# Reshaping a Nanobody Interface Against a YpoC Family Protein

The target is a YpoC family protein from Bacillales, possibly one domain of a longer chain: MIAVNKQLISQIAVDDWYAKWDKLSSQIHEAHATRNGQAGQFMLEGIAHFIDFLCKASEIERYDAQQSYELLPLNSGERLAFVQGNPAQYASYRQLDELYKETKKRCARLRI

The starting binder is a nanobody, numbered sequentially along the chain shown: QVQLQESGGGSVQAGGSLKLSCAASGRTFSDLIIGWFRQAPGQDREFVATILPSGSTFYADSVKGRFTISRDNAKNTGYLQMNSLKPEDTAVYYCAANTLVWSRGSPPKVYWGQGTQVTVSS

This is the structural model for those sequences.
Amino acid sequence: MIAVNKQLISQIAVDDWYAKWDKLSSQIHEAHATRNGQAGQFMLEGIAHFIDFLCKASEIERYDAQQSYELLPLNSGERLAFVQGNPAQYASYRQLDELYKETKKRCARLRI
Amino acid sequence: QVQLQESGGGSVQAGGSLKLSCAASGRTFSDLIIGWFRQAPGQDREFVATILPSGSTFYADSVKGRFTISRDNAKNTGYLQMNSLKPEDTAVYYCAANTLVWSRGSPPKVYWGQGTQVTVSS
């Protein structure tokens, strides 16, 4: 299991990271609600932003879906692979949103 | 850093076939998630297909059974085989790549090619 650096998951760092997802998720939700076709491209940005945070906070250079990470919820490798494969599906947006929320809550627990 | 170059677009009659290529330059092609998106005139860019580094493939419902995504890691190239083409497949097709690698000054991000035109006439 790859450990998280707890000094890199401060409330300020996590809130700054999550704020970008709040903006992206609003755009993705609107794209699905209006069927405008843009959800997939915004989802690619959200996925990259998620992996960027994982790599920074775990001090690694490479995400590996077969690796366990202290930062991530259970089964995140399979959940991310589903999202990465199907970025335009509403189910993928819901899954990525859950991953963001669960990871934020996990950061709060790991700080203590 | 990754640069993507699409090729293989053109004009065909309905029912025809085309094969698109996405040549990647860079050192980590085997780590890339390769996707194809398309944009018809007056429309937003929409998802077509994805291939993961594992080889797992995913397709939009509108192209399932007609399009096949593949990759050749030795040639640093992804492909989209398009069969049974319909006029509604007319669009600019874009290759997209997500990296799984974070390095100093070069975080994971999405790369796009310049696009290649596919025109299907009835």

The structures and the effects described here are computed rather than measured: they are likely, but no experiment has verified them.

## Round 1: Trp102 to Ile with Pro108 to Trp

Predicted affinity for Trp102 to Ile plus Pro108 to Trp: a large decline from the current lead, which is still the starting design. Both residues sit in CDR3. In the lead, Trp102 hydrogen-bonds to the target's Asp52, packs against Asp52, Cys55 and Lys56, and pairs backbone to backbone with Glu61, while Pro108 rests on the target's Ile51 and Asp52. With both replacements in place, the model settles on no reliable pose. Isoleucine is smaller than tryptophan and cannot hydrogen-bond through its side chain, which may contribute, but the pair cannot be separated. The lead stands.

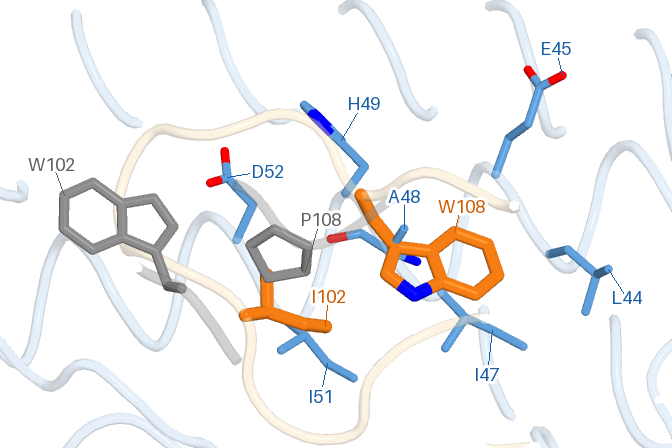
Trp102 to Ile and Pro108 to Trp, laid onto the earlier pose, with the old side chains gray, the new ones orange and target residues including Ile51 and Asp52 blue. In every panel, a dashed line is a polar contact in that particular model; a bond that most other predictions lack is treated as absent in the text.

## Round 2: Asp31 to Tyr with Phe58 to Met

I'd call Asp31 to Tyr with Phe58 to Met a predicted loser for binding the target, and by a wide margin. Asp31, in CDR1, forms a salt bridge with the target's Arg62. Phe58, in CDR2, packs on the target's Gly85 and Asn86. The modelled variant has no trustworthy placement, so its new contacts cannot be read. Tyrosine carries no negative charge to offer Arg62, a plausible part of the loss, though methionine's share remains unknown. The lead is unchanged.

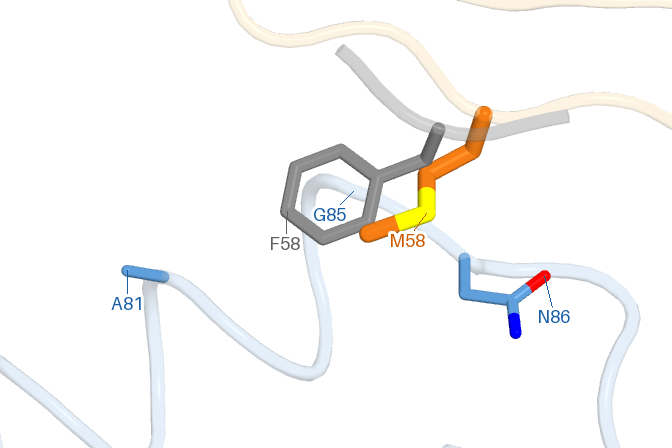
Phe58 to Met beside the target's Ala81, Gly85 and Asn86.

## Round 3: Asn98 to Leu

When introduced into this binder, Asn98 to Leu is predicted to have about no effect on binding to the target. Asn98 lies in CDR3 and makes only marginal contact with the target's Leu44 and Ile47. Leucine packs more firmly, on Ile47 and Ala48, as a nonpolar side chain plausibly would on such neighbours. Elsewhere, the binder's Thr50 no longer packs on the target's Gly85. The gain and the loss may offset each other. The replacement is not carried forward.

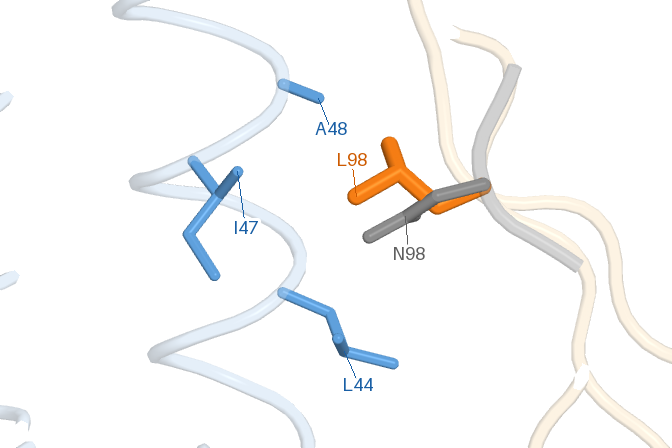
Asn98 to Leu near the target's Leu44, Ile47 and Ala48.

## Round 4: Leu52 to Gln with Phe58 to His

When Leu52 to Gln and Phe58 to His are introduced together, the complex with the target is predicted to be much weaker. Both positions belong to CDR2. Leu52 packs on the target's Ala81 and Gln84, and Phe58 covers Gly85 and Asn86 next to them. After the change, the model gives no dependable pose. Both replacements are more polar than the residues they displace, so a loss of nonpolar packing is a reasonable inference, without saying which one costs more. The lead remains the starting design.

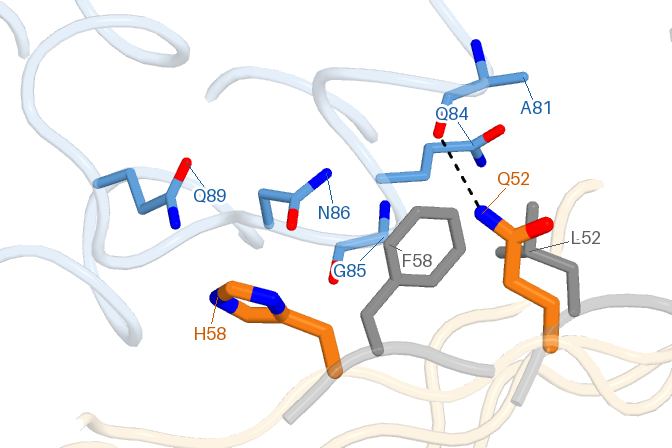
Leu52 to Gln and Phe58 to His, with the target's Ala81, Gln84, Gly85, Asn86 and Gln89.

## Round 5: Asn98 to Phe

Predicted affinity for Asn98 to Phe: a large decline from the current lead. This is the CDR3 position where leucine made little difference. Phenylalanine gains packing on the target's Ile47, Ala48 and Gln84, and the binder's Leu100 newly packs on Ile51. Yet three contacts disappear elsewhere: Thr50 packing on Gly85, Trp102's hydrogen bond to Asp52, and Trp112 packing on Leu44. The aromatic ring is bulkier than leucine, and fitting it in may disturb established neighbours. The lead does not change.

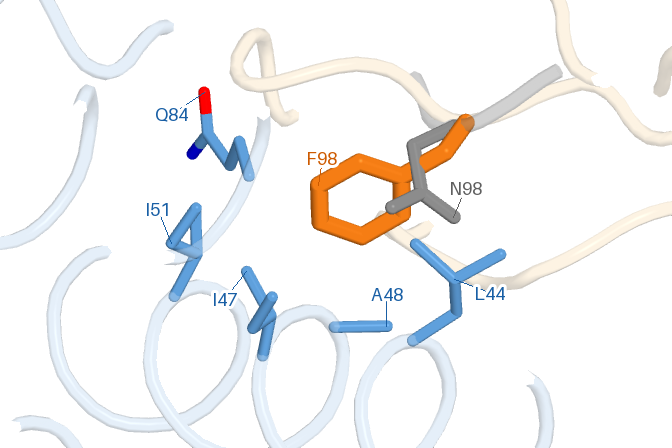
Asn98 to Phe among the target's Leu44, Ile47, Ala48, Ile51 and Gln84.

## Round 6: Asp31 to Glu

I'd call Asp31 to Glu a clear predicted loser for binding the target, with a large drop. The CDR1 residue keeps its negative charge, and the model keeps the salt bridge with the target's Arg62, even adding packing against that same residue. Judged by contacts alone, this should look harmless. Glutamate is one carbon longer than aspartate, and that extra length may fit poorly, but the listed contacts do not explain the size of the loss. Aspartate stays.

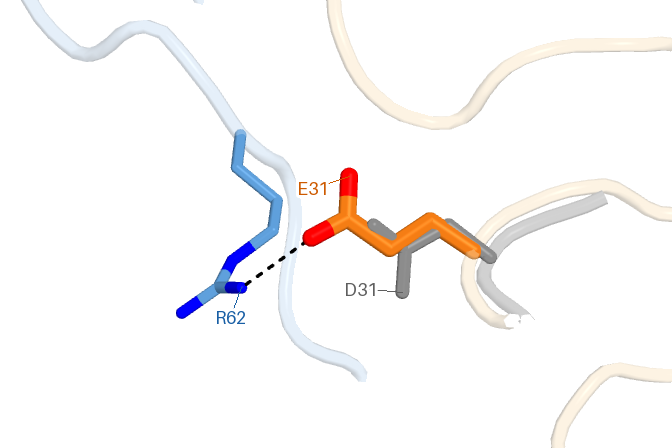
Asp31 to Glu facing the target's Arg62.

## Round 7: Phe58 to Trp with Lys109 to Arg

When introduced into this binder, Phe58 to Trp with Lys109 to Arg is predicted to impair binding to the target severely. Phe58 supplies the CDR2 packing on the target's Gly85 and Asn86; Lys109, in CDR3, only grazes Ala48. The model finds no convincing pose for the double variant. Tryptophan is aromatic like phenylalanine but larger, so excess bulk is one possible reason. Arginine keeps lysine's positive charge, but its effect cannot be isolated here. The pair is set aside.

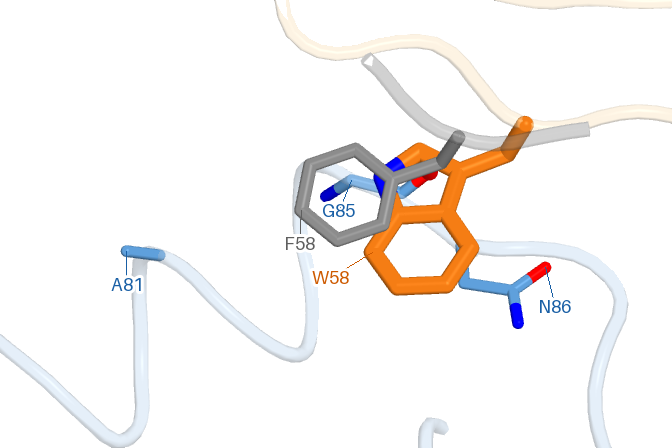
Phe58 to Trp beside the target's Ala81, Gly85 and Asn86.

## Round 8: Val101 to His

When Val101 to His is introduced, the complex with the target is predicted to be tighter. Val101 sits in CDR3, where its small nonpolar side chain makes only slight contact with the target's Glu61 and Arg62. Histidine packs on Arg62 instead. Its larger, polar ring probably suits this charged stretch of the target better than valine does. The binder carrying His101 becomes the current lead, and the following rounds build on it.

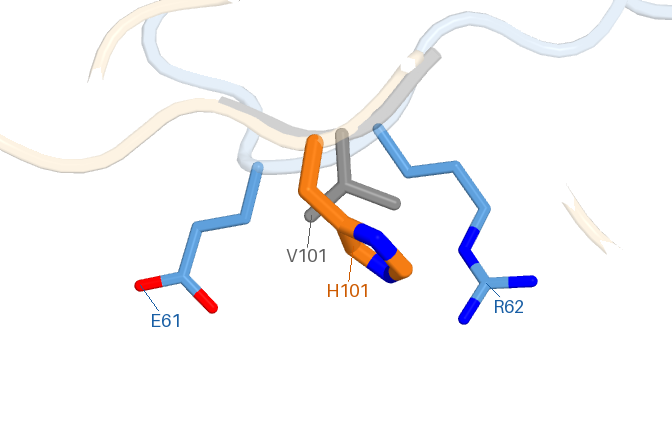
Val101 to His at the target's Glu61 and Arg62.

## Round 9: Lys109 to Tyr

Predicted affinity for Lys109 to Tyr: a decline from the current lead. In CDR3, Lys109 has only a glancing contact with the target's Ala48. Tyrosine makes an equally light contact, now with Gln41 and Leu44, and the whole binder adopts a different pose. Exchanging a charged side chain for an aromatic one therefore brings no solid new packing at this position. Because the pose itself moves, the local contacts cannot fully account for the result. Lys109 is retained.

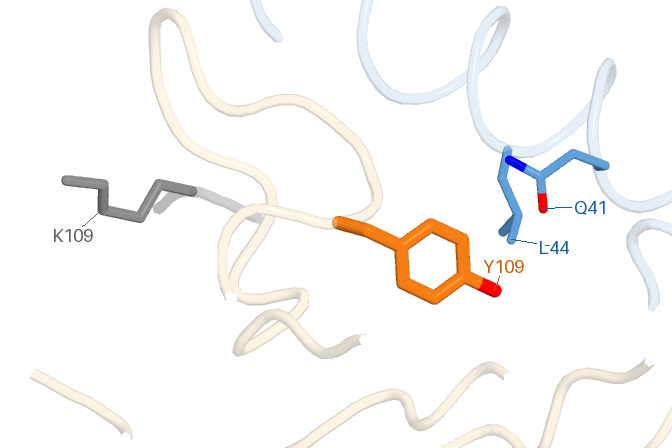
Lys109 to Tyr near the target's Gln41 and Leu44, with the old binder laid onto the new pose.

## Round 10: Leu52 to Phe

I'd call Leu52 to Phe a predicted loser for binding the target, far behind the current lead. Leu52 is the CDR2 residue that packs on the target's Ala81 and Gln84. This time it changes alone, so the loss belongs to this position. Phenylalanine is also nonpolar, but the model cannot place the variant with confidence. The likeliest inference is size: the ring needs more room than leucine's side chain. Leu52 is kept.

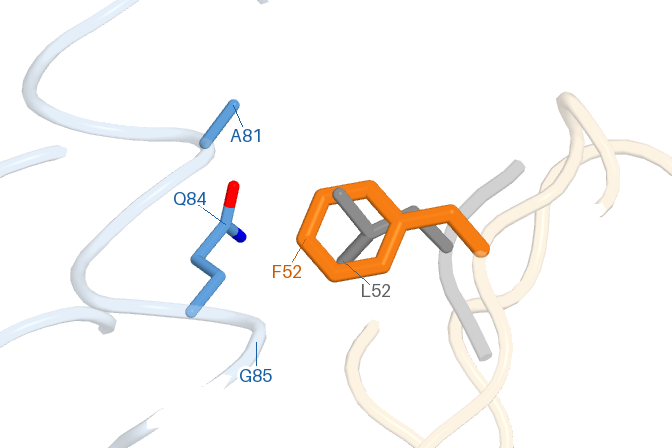
Leu52 to Phe against the target's Ala81, Gln84 and Gly85.

## Round 11: Leu100 to Gly

When introduced into this binder, Leu100 to Gly is predicted to impair binding to the target strongly. Leu100, in CDR3, pairs backbone to backbone with the target's Tyr63, and glycine preserves that pairing. What vanishes at the position is the whole side chain, while elsewhere the hydrogen bond from Thr50 to the backbone of the target's Gly85 is lost. Glycine also makes a chain more flexible, which may loosen the loop. The replacement is dropped.

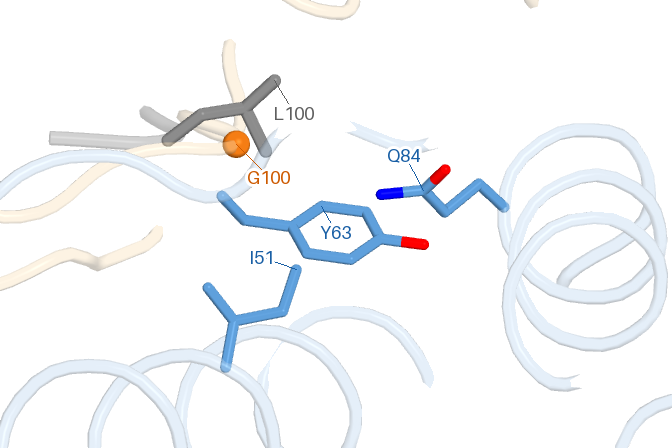
Leu100 to Gly, with the target's Ile51, Tyr63 and Gln84.

## Round 12: Thr50 to Ile with Phe58 to Leu

When Thr50 to Ile and Phe58 to Leu are introduced, the complex with the target is predicted to be much weaker. Both residues are in CDR2. Thr50 hydrogen-bonds to the backbone of the target's Gly85 and packs on it, and Phe58 packs on Gly85 and Asn86. The variant has no pose worth interpreting. Isoleucine's side chain cannot form threonine's hydrogen bond, a likely contributor, but the loss of the aromatic ring at position 58 is entangled with it. The lead with His101 holds.

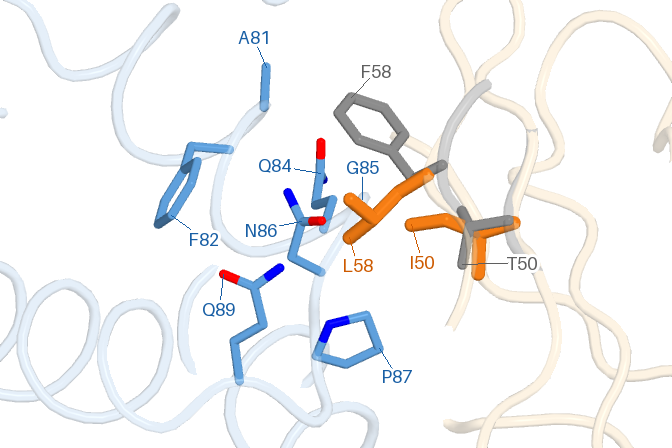
Thr50 to Ile and Phe58 to Leu, laid onto the earlier pose, around target residues including Gln84, Gly85 and Asn86.

## Round 13: Leu52 to Arg

Predicted affinity for Leu52 to Arg: a large decline from the current lead. In CDR2, leucine's nonpolar side chain packs on the target's Ala81 and Gln84. Arginine brings a long, positively charged side chain to the same place, and the model no longer yields a pose to rely on. Neither of those two target residues carries a negative charge to pair with it, so the change probably gives up packing without compensation. Leucine remains.

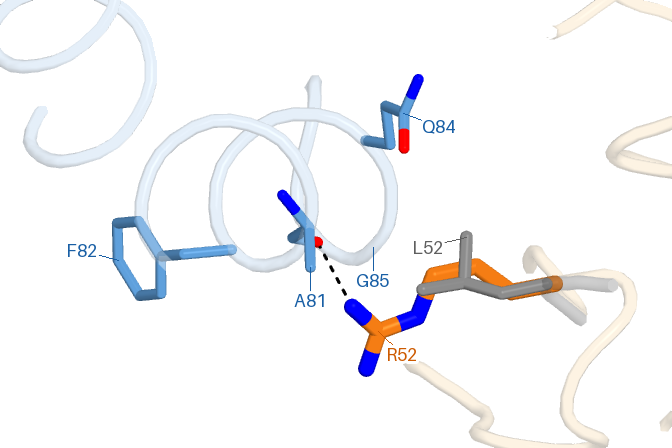
Leu52 to Arg near the target's Ala81, Phe82, Gln84 and Gly85.

## Round 14: Thr28 to Glu with Phe58 to Val

I'd call Thr28 to Glu with Phe58 to Val a predicted loser for binding the target, again by a large margin. Thr28, in CDR1, has no lasting contact with the target, whereas Phe58 packs on Gly85 and Asn86 from CDR2. The model places the double variant nowhere with certainty. Valine is much smaller than phenylalanine and lacks its ring, so lost packing is a sensible suspicion, though the new charge at position 28 could matter too. Neither is adopted.

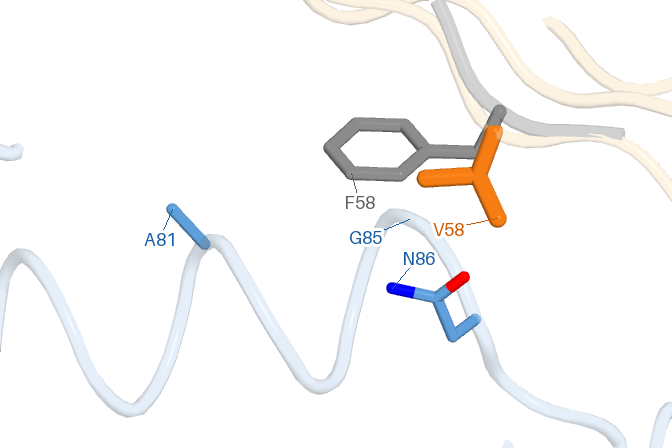
Phe58 to Val, laid onto the earlier pose, by the target's Ala81, Gly85 and Asn86.

## Round 15: Thr28 to His with Trp102 to Tyr

When introduced into this binder, Thr28 to His with Trp102 to Tyr is predicted to improve binding to the target. Position 28, in CDR1, has no stable target contact before or after. In CDR3, Trp102's hydrogen bond to Asp52 and packing on that residue are gone; Tyr102 packs on Cys55, Lys56 and Glu61 and keeps the backbone pairing with Glu61. The binder's Leu100 also gains packing on the target's Tyr63. Tyrosine retains an aromatic ring in a smaller frame, which may help, but the credit cannot be divided. Both replacements enter the current lead.

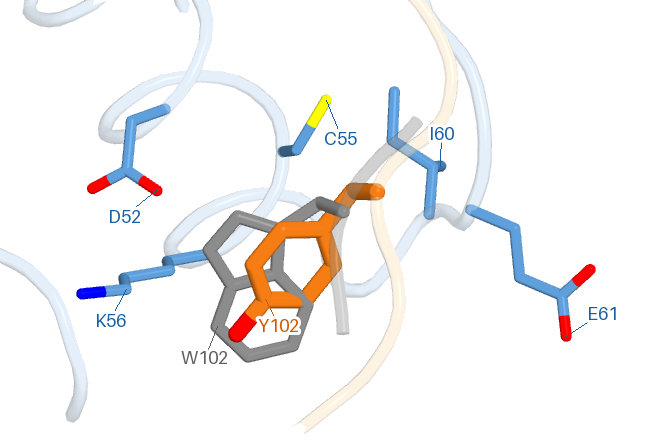
Trp102 to Tyr among the target's Asp52, Cys55, Lys56, Ile60 and Glu61.

## Round 16: Pro108 to Leu

When Pro108 to Leu is introduced, the complex with the target is predicted to be tighter. In CDR3, Pro108 packs on the target's Ile51 and Asp52. Leucine keeps both contacts, adds packing on Ala48, and forms a hydrogen bond from its backbone to Asp52. A larger, flexible nonpolar side chain plausibly fills this partly nonpolar patch better. Leu108 joins the current lead.

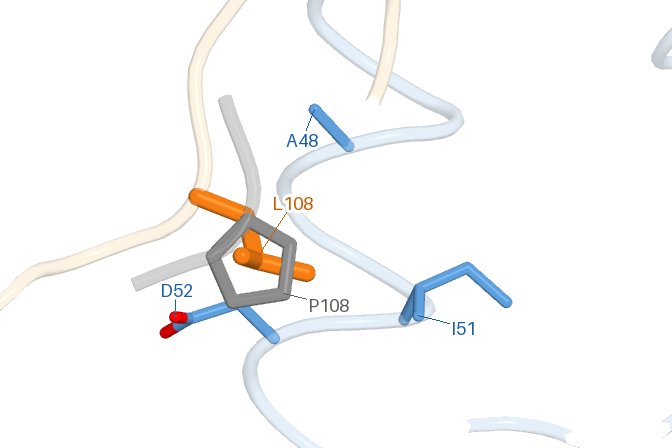
Pro108 to Leu over the target's Ala48, Ile51 and Asp52.

## The overall best design

The best design is the last lead, carrying His28, His101, Tyr102 and Leu108, and it is predicted to bind far better than the starting nanobody: QVQLQESGGGSVQAGGSLKLSCAASGRHFSDLIIGWFRQAPGQDREFVATILPSGSTFYADSVKGRFTISRDNAKNTGYLQMNSLKPEDTAVYYCAANTLHYSRGSPLKVYWGQGTQVTVSS

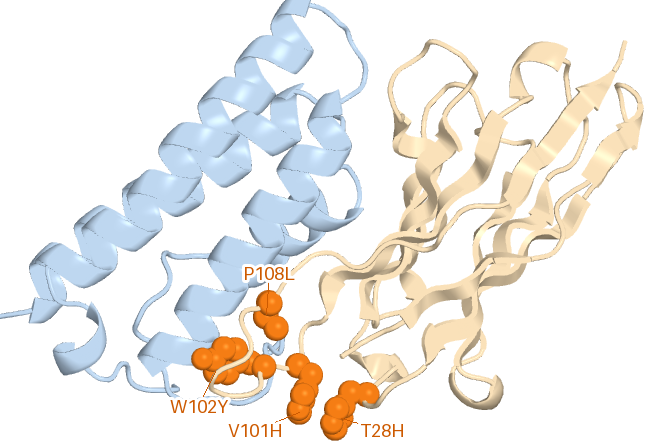
The whole final complex, with the target pale blue, the binder pale orange and the side chains that differ from the start shown as orange spheres.

## What this target wants from a binder

The predictions favor a nonpolar, leucine-sized side chain at binder position 52, over the target's Ala81 and Gln84. Phenylalanine and arginine each fail there alone, and glutamine fails in company. Beside it, keep Thr50, whose side chain hydrogen-bonds to the backbone of Gly85, and Phe58, which covers Gly85 and Asn86. Every replacement tried at these two positions fares far worse, but always alongside another, so the case for them is suggestive.

At position 31, aspartate is favored opposite the target's Arg62; even glutamate, with the same charge, loses heavily. In CDR3, position 100 needs more than glycine, position 101 favors histidine near Glu61 and Arg62, and position 108 favors leucine over Ala48, Ile51 and Asp52. Tyrosine at position 102 is promising, though it arrived with His28. Position 98 tolerates leucine but not phenylalanine, and Lys109 is better left than changed to tyrosine.

What to avoid, then, is added bulk at positions 52 and 98, charge at position 52, and trust in contact lists alone: the glutamate at position 31 kept its salt bridge and was still predicted to bind far less well.